The target is a (2Fe-2S)-binding protein from a Gracilibacteria bacterium.

Target sequence: MTQLRIENNKGELIKEVPIDVGRVLLSQLESHDIEIPNACRTGMCAACMCKIVSGSEHVIKNLRGEPAFPLGEDEVMTCIAGVKETDETIVLQTLYE

Starting nanobody, numbered sequentially along the chain: QVKLEESGGGLVQAGRSLRLSCAASEHHSGNRLDGWFRQAPGKERESVAVIMYKIDRISYADSVKGRFTISRDNAKKTLYLQMNSLKPEDTAVYYCAAILIEKRATISWGQGTQVTVSS

Structure prediction before any mutation:
Amino acid sequence: MTQLRIENNKGELIKEVPIDVGRVLLSQLESHDIEIPNACRTGMCAACMCKIVSGSEHVIKNLRGEPAFPLGEDEVMTCIAGVKETDETIVLQTLYE
Amino acid sequence: QVKLEESGGGLVQAGRSLRLSCAASEHHSGNRLDGWFRQAPGKERESVAVIMYKIDRISYADSVKGRFTISRDNAKKTLYLQMNSLKPEDTAVYYCAAILIEKRATISWGQGTQVTVSS
Repeated sequence: MTQLRIENNKGELIKEVPIDVGRVLLSQLESHDIEIPNACRTGMCAACMCKIVSGSEHVIKNLRGEPAFPLGEDEVMTCIAGVKETDETIVLQTLYE
Repeated sequence: QVKLEESGGGLVQAGRSLRLSCAASEHHSGNRLDGWFRQAPGKERESVAVIMYKIDRISYADSVKGRFTISRDNAKKTLYLQMNSLKPEDTAVYYCAAILIEKRATISWGQGTQVTVSS
């Protein structure tokens, strides 16, 4: 089962969860009790932003909306982004903890 | 709760400048983002500029890059938006916001200040 790996901002493992291609990242993570900071949930405010450590080519940065400003290649707003079907583990790091 | 109060809006001719101010009621601490947002009649509110303190980055909407500058005076607890080379399409109500990222993220909004740019 292809995994979504979530690390804290120091690179320490928080959790690995199965990838769900039908849901935005924030919702997938919340369903597994992983709390990512969020406020607007529309790509406007960047509170939900994470870094992509690996697997960036399999991330859909605009699944449920457009980022309000350009993102770096390794950045994702988890409230509007999702993932493609893939055989590779996707690794995200939180920004704030 | 952070209270935010905008000022500096008004009617100006295209090509001119305005500076918006946003006074905060309490000192900034912890993880935080500050930003300016705007809403034109009949449109959704959109981000103009955001300061992401955690990663030491300022981001601008493409439509304002090179013309607008966001800044902060910590001693005065004031966020600024310098708006140069104003265009009629910049006409909107401008809102400042503070996004506090403690255990949960919360947005505090100002009341808004009208900017009208005439041709």

All structures here are computer models, and the effects on binding are predicted from them rather than measured.

Mutant 1 changes G to R at position 30 and R to K at position 104, and the predicted effect on affinity is beneficial. In CDR1, R30 grazes target Y96, where glycine had no steady contact. Position 104 in CDR3 makes no lasting contact with either side chain, and binder N31 loses its hydrogen bond to the Y96 backbone. These small shifts do not clearly explain the gain. Both mutations carry forward as the running best.

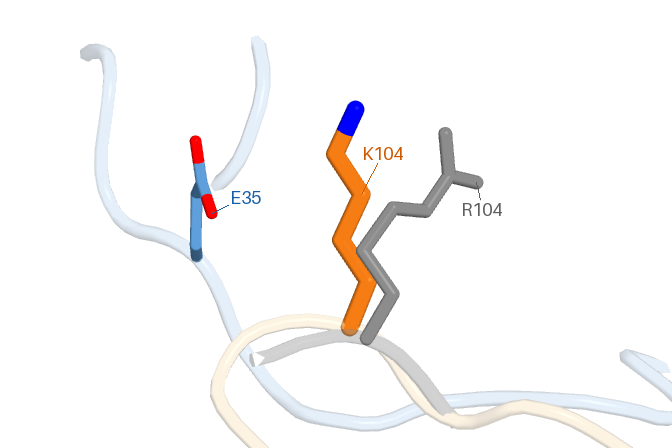
R to K at binder position 104 near target E35, with the old side chain in gray, the new one in orange and target residues in blue. Only one of the repeated predictions is pictured each time, with dashes for its possible hydrogen bonds; the discussion ignores those that don't recur across predictions.

Mutant 2 changes R to I at position 57, and predicted affinity falls sharply relative to the running best. R57 in CDR2 forms a salt bridge with target E75, which an uncharged isoleucine cannot replace. The mutant has no reliable docked position, suggesting that this charge pair helps anchor the binder. R57 stays.

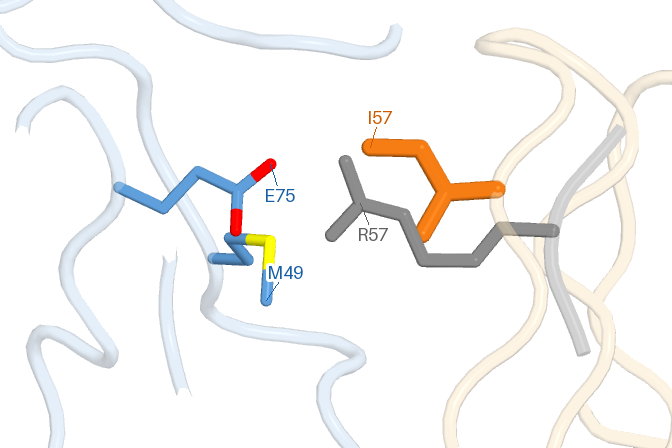
R to I at binder position 57, with target M49 and E75.

With I to M at position 101, mutant 3 shows a drop in predicted binding. I101 in CDR3 sits against target P37, A47 and Y96. Methionine keeps A47 and Y96 but loses P37, and new contacts from binder F37 to target C45 and binder I99 to target A39 do not compensate. Branched isoleucine probably fills this nonpolar site better than a flexible, unbranched chain, and it is retained.

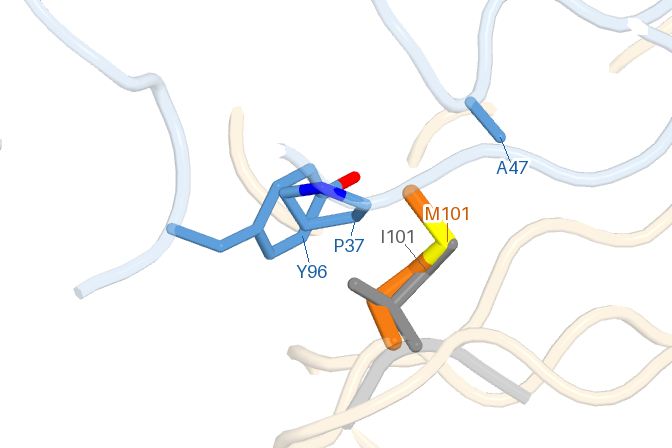
I to M at binder position 101, with target P37, A47 and Y96.

Swap in V to W at position 50, I to L at position 55, R to L at position 57 and I to L at position 99, and mutant 4 is predicted to be a much weaker binder. In the running best, V50 rests on target F69, I55 brushes M49 and E75, and I99 meets C45. The mutant cannot be placed with confidence. Losing the R57 salt bridge could be enough, so the other mutations cannot be judged. None is kept.

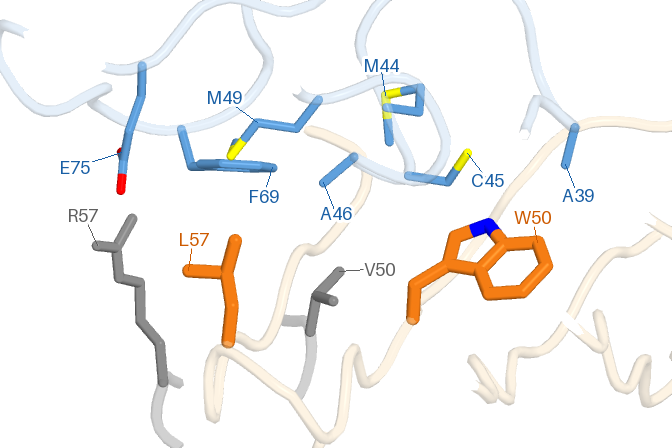
V to W at binder position 50 and R to L at position 57, with target residues including F69 and E75.

For mutant 5, L to I at position 33, the computed effect on affinity is favorable. L33 in CDR1 touches target A46, while isoleucine reaches both A46 and A47, although binder M52 loses its own contact with A46. Branching closer to the backbone seems to fit these small alanines better without altering the nonpolar chemistry. This mutant becomes the running best.

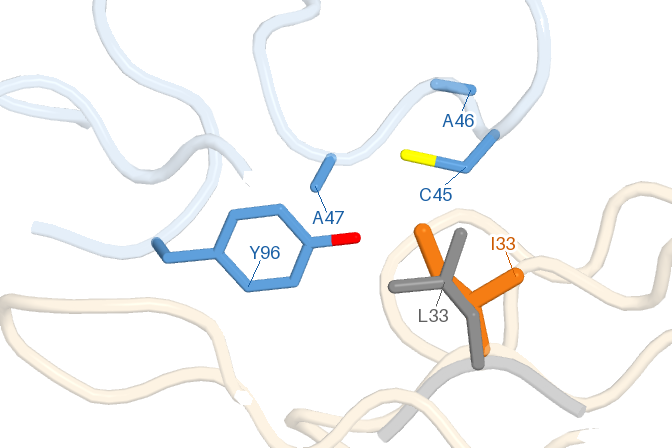
L to I at binder position 33, with target C45, A46, A47 and Y96.

Mutant 6 combines S to H at position 29, K to A at position 54, E to D at position 102 and K to G at position 103, and predicted affinity is about maintained. Position 29 stays out of contact, and 102 and 103 at most skim the area around target P37. A54 still meets target Y96, so that contact appears not to need lysine's length or charge.

Elsewhere, binder R30 gains a hydrogen bond to the target L95 backbone, I55 settles against L95, and M52 regains A46. Meanwhile binder N31, I33 and I101 lose Y96, A46 and A47, respectively. Gains and losses may cancel, and the running best is unchanged.

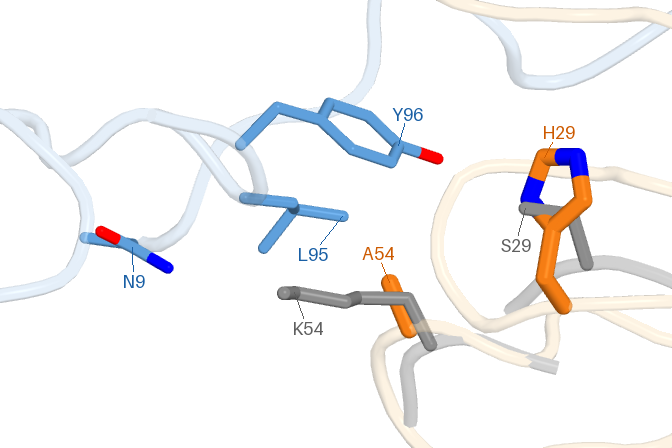
K to A at binder position 54 and S to H at position 29, with target N9, L95 and Y96.

Given V to M at position 50, M to W at position 52, R to Y at position 57 and I to Y at position 99, the modelled binding of mutant 7 drops steeply. The original residues engage target F69, M49, E75 and C45, respectively, whereas the mutant finds no dependable binding position. Bulky rings may crowd the interface, but the loss of R57 is again a possible cause on its own. The set is discarded.

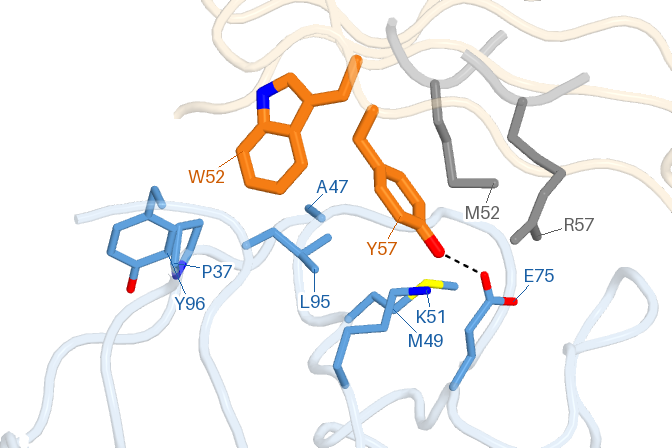
M to W at binder position 52 and R to Y at position 57, with target residues including M49, E75 and Y96.

Put in M to E at position 52, S to N at position 59, K to R at position 103 and I to K at position 107, and mutant 8 is expected to bind far more weakly. E52 lies against target A46 in place of M49. N59 keeps target F69, R103 only brushes E35, and K107 keeps A39, which binder I99 now also touches. Positions 52 and 107 thus bring charges against nonpolar surface. The cost of shedding their water is a plausible cause, though neither is tested alone. Nothing carries forward.

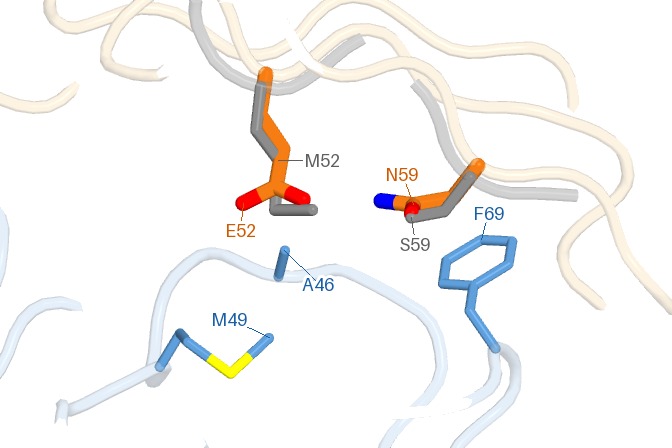
M to E at binder position 52 and S to N at position 59, with target A46, M49 and F69.

Mutant 9 changes N to V at position 31 and I to T at position 33, with a detrimental predicted effect on affinity. Position 31 lets go of target Y96, and position 33 of A46 and A47. Binder M52 shifts from target M49 to F69, while binder R32 picks up Y96 and K65 picks up P70. Threonine is branched like isoleucine but smaller and more polar, so it may cover the alanines poorly, although V31 could share the blame. Both mutations are dropped.

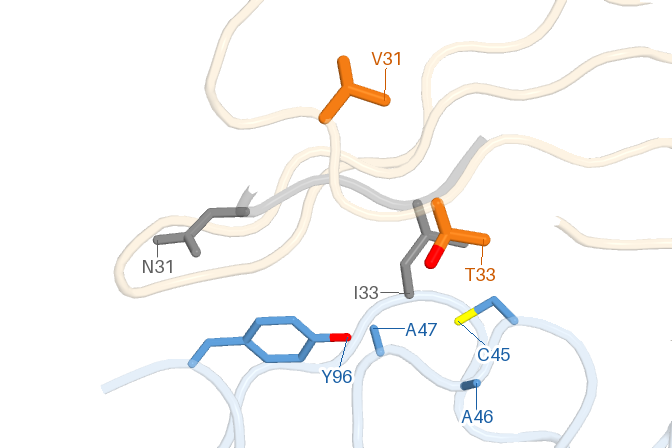
I to T at binder position 33 and N to V at position 31, with target C45, A46, A47 and Y96.

Following R to V at position 30, M to F at position 52, S to W at position 59 and I to N at position 99, the computed affinity of mutant 10 decreases greatly. The old residues touch target Y96 (lightly), M49, F69 and C45, respectively. No convincing complex forms even though R57 is present, so that arginine is evidently not sufficient. Crowding at 52 and 59, or a polar amide facing C45, could be responsible. The running best stands.

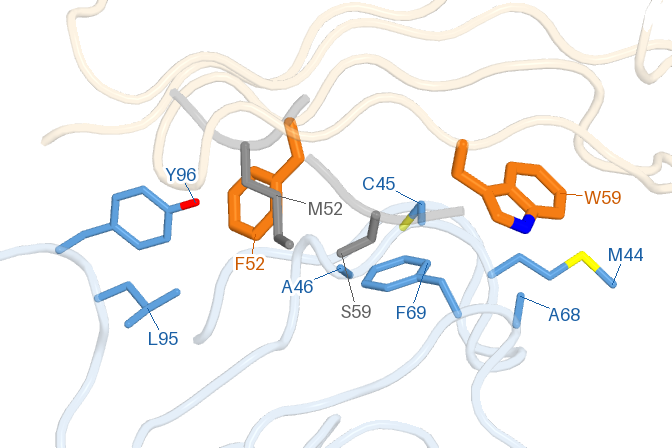
M to F at binder position 52 and S to W at position 59, with target residues including C45, A46 and F69.

Mutant 11 has K to T at position 54 and I to R at position 55, and its predicted binding falls a long way. T54 keeps target Y96. Where I55 only grazes target M49, E75 and L95, arginine forms salt bridges with D74 and E75 and lies against E75 and L95. Binder F37 also gains target C45, and binder D62 gains P70. The contacts do not explain the loss, a reminder that added salt bridges need not improve a design. Neither mutation is kept.

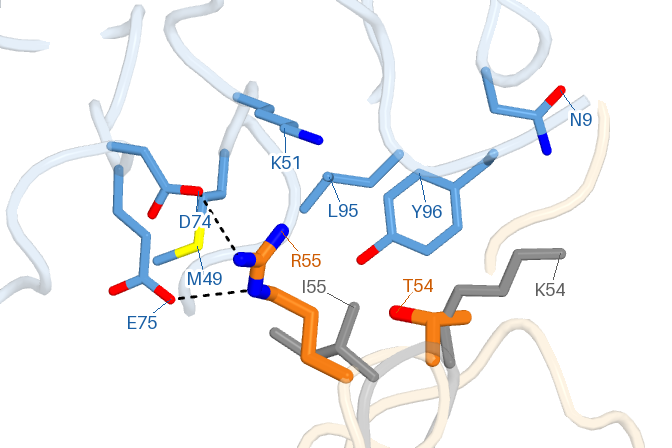
I to R at binder position 55 and K to T at position 54, with target residues including D74, E75, L95 and Y96.

Swap in M to I at position 52, and mutant 12 is predicted to bind much like the running best. Methionine rests on target M49, while the shorter isoleucine lightly touches A46, M49 and Y96. This CDR2 site appears to accept either aliphatic shape. With no clear gain, M52 remains in the running best.

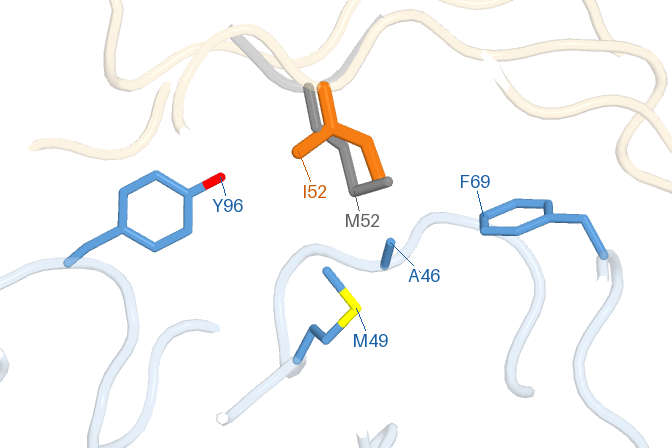
M to I at binder position 52, with target A46, M49, F69 and Y96.

In mutant 13, N to F at position 31 and R to Q at position 57 have a strongly detrimental predicted effect on affinity. N31 had contacted target Y96 and R57 had paired with E75, but the mutant's placement is uncertain. Glutamine can donate hydrogen bonds yet has no positive charge, so the result fits a need for the salt bridge, though F31 may contribute. Both are set aside.

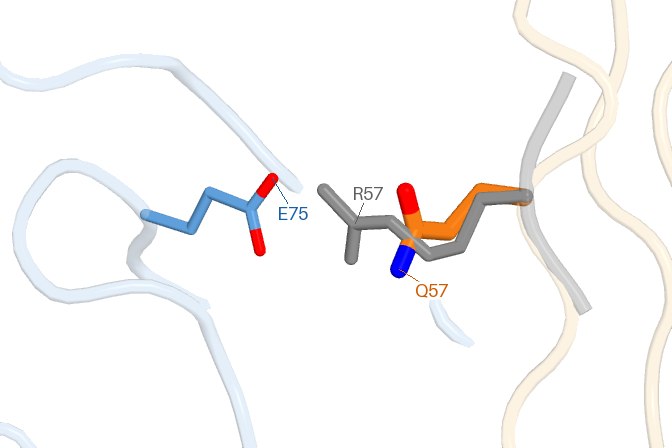
R to Q at binder position 57 near target E75, with the mutant laid onto the earlier design's pose.

With E to R at position 102 and K to R at position 103, the expected affinity of mutant 14 holds roughly steady. Position 102 grazes target P37 before and after. K103 skims target E35, I36 and P37, whereas R103 skims only E35, and binder M52 regains target A46. Even a charge reversal makes little difference, suggesting that this part of CDR3 mostly faces solvent. The running best is retained.

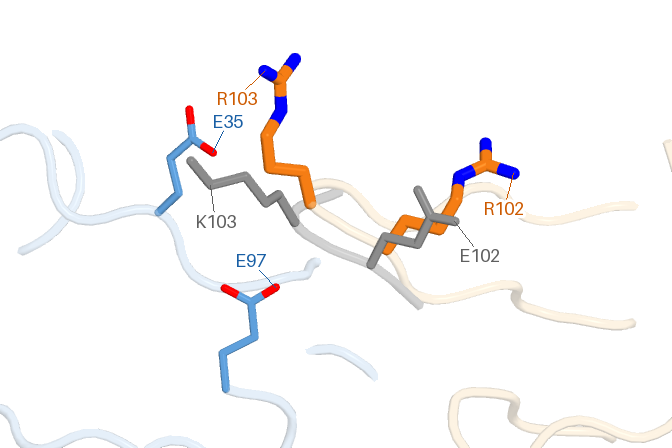
K to R at binder position 103 and E to R at position 102, with target E35 and E97.

Given V to W at position 50 and R to N at position 57, predicted binding of mutant 15 drops heavily. It has no trustworthy docked arrangement, like every other mutant lacking R57. Asparagine is probably too short, as well as uncharged, to stand in at target E75. Tryptophan may crowd target F69, but it is never tested with R57 intact. Neither mutation is adopted.

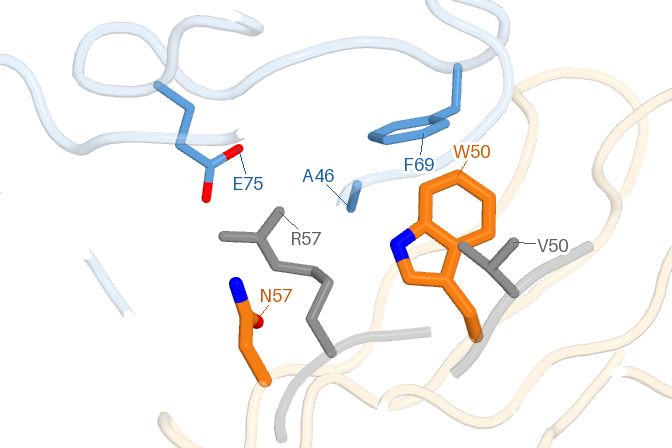
V to W at binder position 50 and R to N at position 57, with target A46, F69 and E75.

Bring in H to A at position 28, V to P at position 50, M to I at position 52 and K to A at position 54, and mutant 16 is predicted to be a stronger binder. Position 28 remains out of contact. P50 keeps target F69, I52 sits against both A46 and M49, and A54 keeps Y96. Binder I55 gains target L95, while R57 adds close contact with E75 and a hydrogen bond to the P70 backbone. Binder N31 loses Y96, I33 loses A47, and S47 loses a hydrogen bond to the target M44 backbone.

Compact side chains may let CDR2 seat more closely. I52 alone was neutral and A54 appeared in a neutral mutant, so the gain may come from P50 or from the combination. All four mutations carry into the new running best.

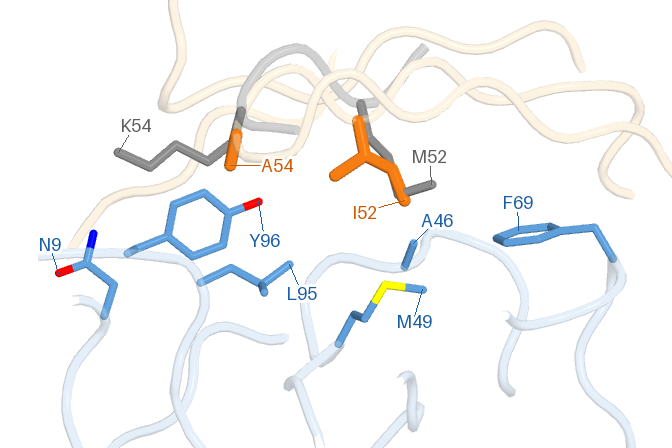
M to I at binder position 52 and K to A at position 54, with target residues including A46, M49 and Y96.

Mutant 16 is the best design overall, with a confidently modelled interface and predicted binding far better than that of the starting nanobody.

Final sequence: QVKLEESGGGLVQAGRSLRLSCAASEHASRNRIDGWFRQAPGKERESVAPIIYAIDRISYADSVKGRFTISRDNAKKTLYLQMNSLKPEDTAVYYCAAILIEKKATISWGQGTQVTVSS

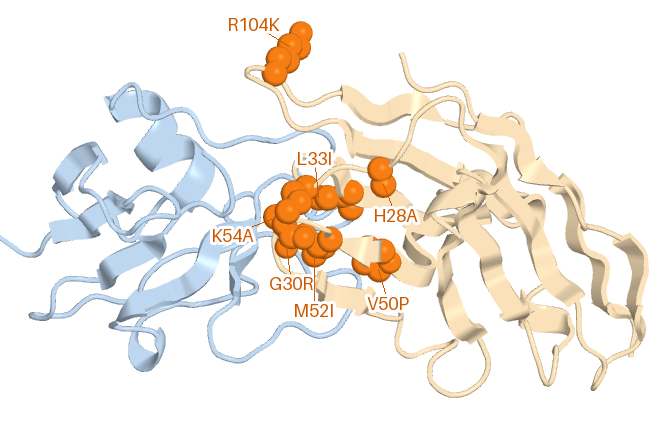
The whole final complex, with the target in pale blue, the binder in pale orange and side chains that differ from the start as orange spheres.

For this target, the predictions favor a largely nonpolar interface anchored by binder R57, which pairs with target E75. They prefer isoleucine to leucine at binder position 33, facing target A46, and to methionine at 101, facing P37, A47 and Y96. In CDR2 they favor compact residues in combination: P50 and S59 at target F69, I52 at A46 and M49, A54 at Y96 and I55 at L95. Binder F37 and S47 cover target M44, while I99, A105 and I107 meet C45, N38 and A39, respectively. Binder positions 102 and 103 appear tolerant.

The clearest thing to avoid is replacing R57 with an uncharged residue. On less direct evidence, from combined mutations, the predictions also disfavor charges at 52 and 107, threonine at 33, large aromatic rings at 50, 52 and 59, and arginine at 55 together with threonine at 54.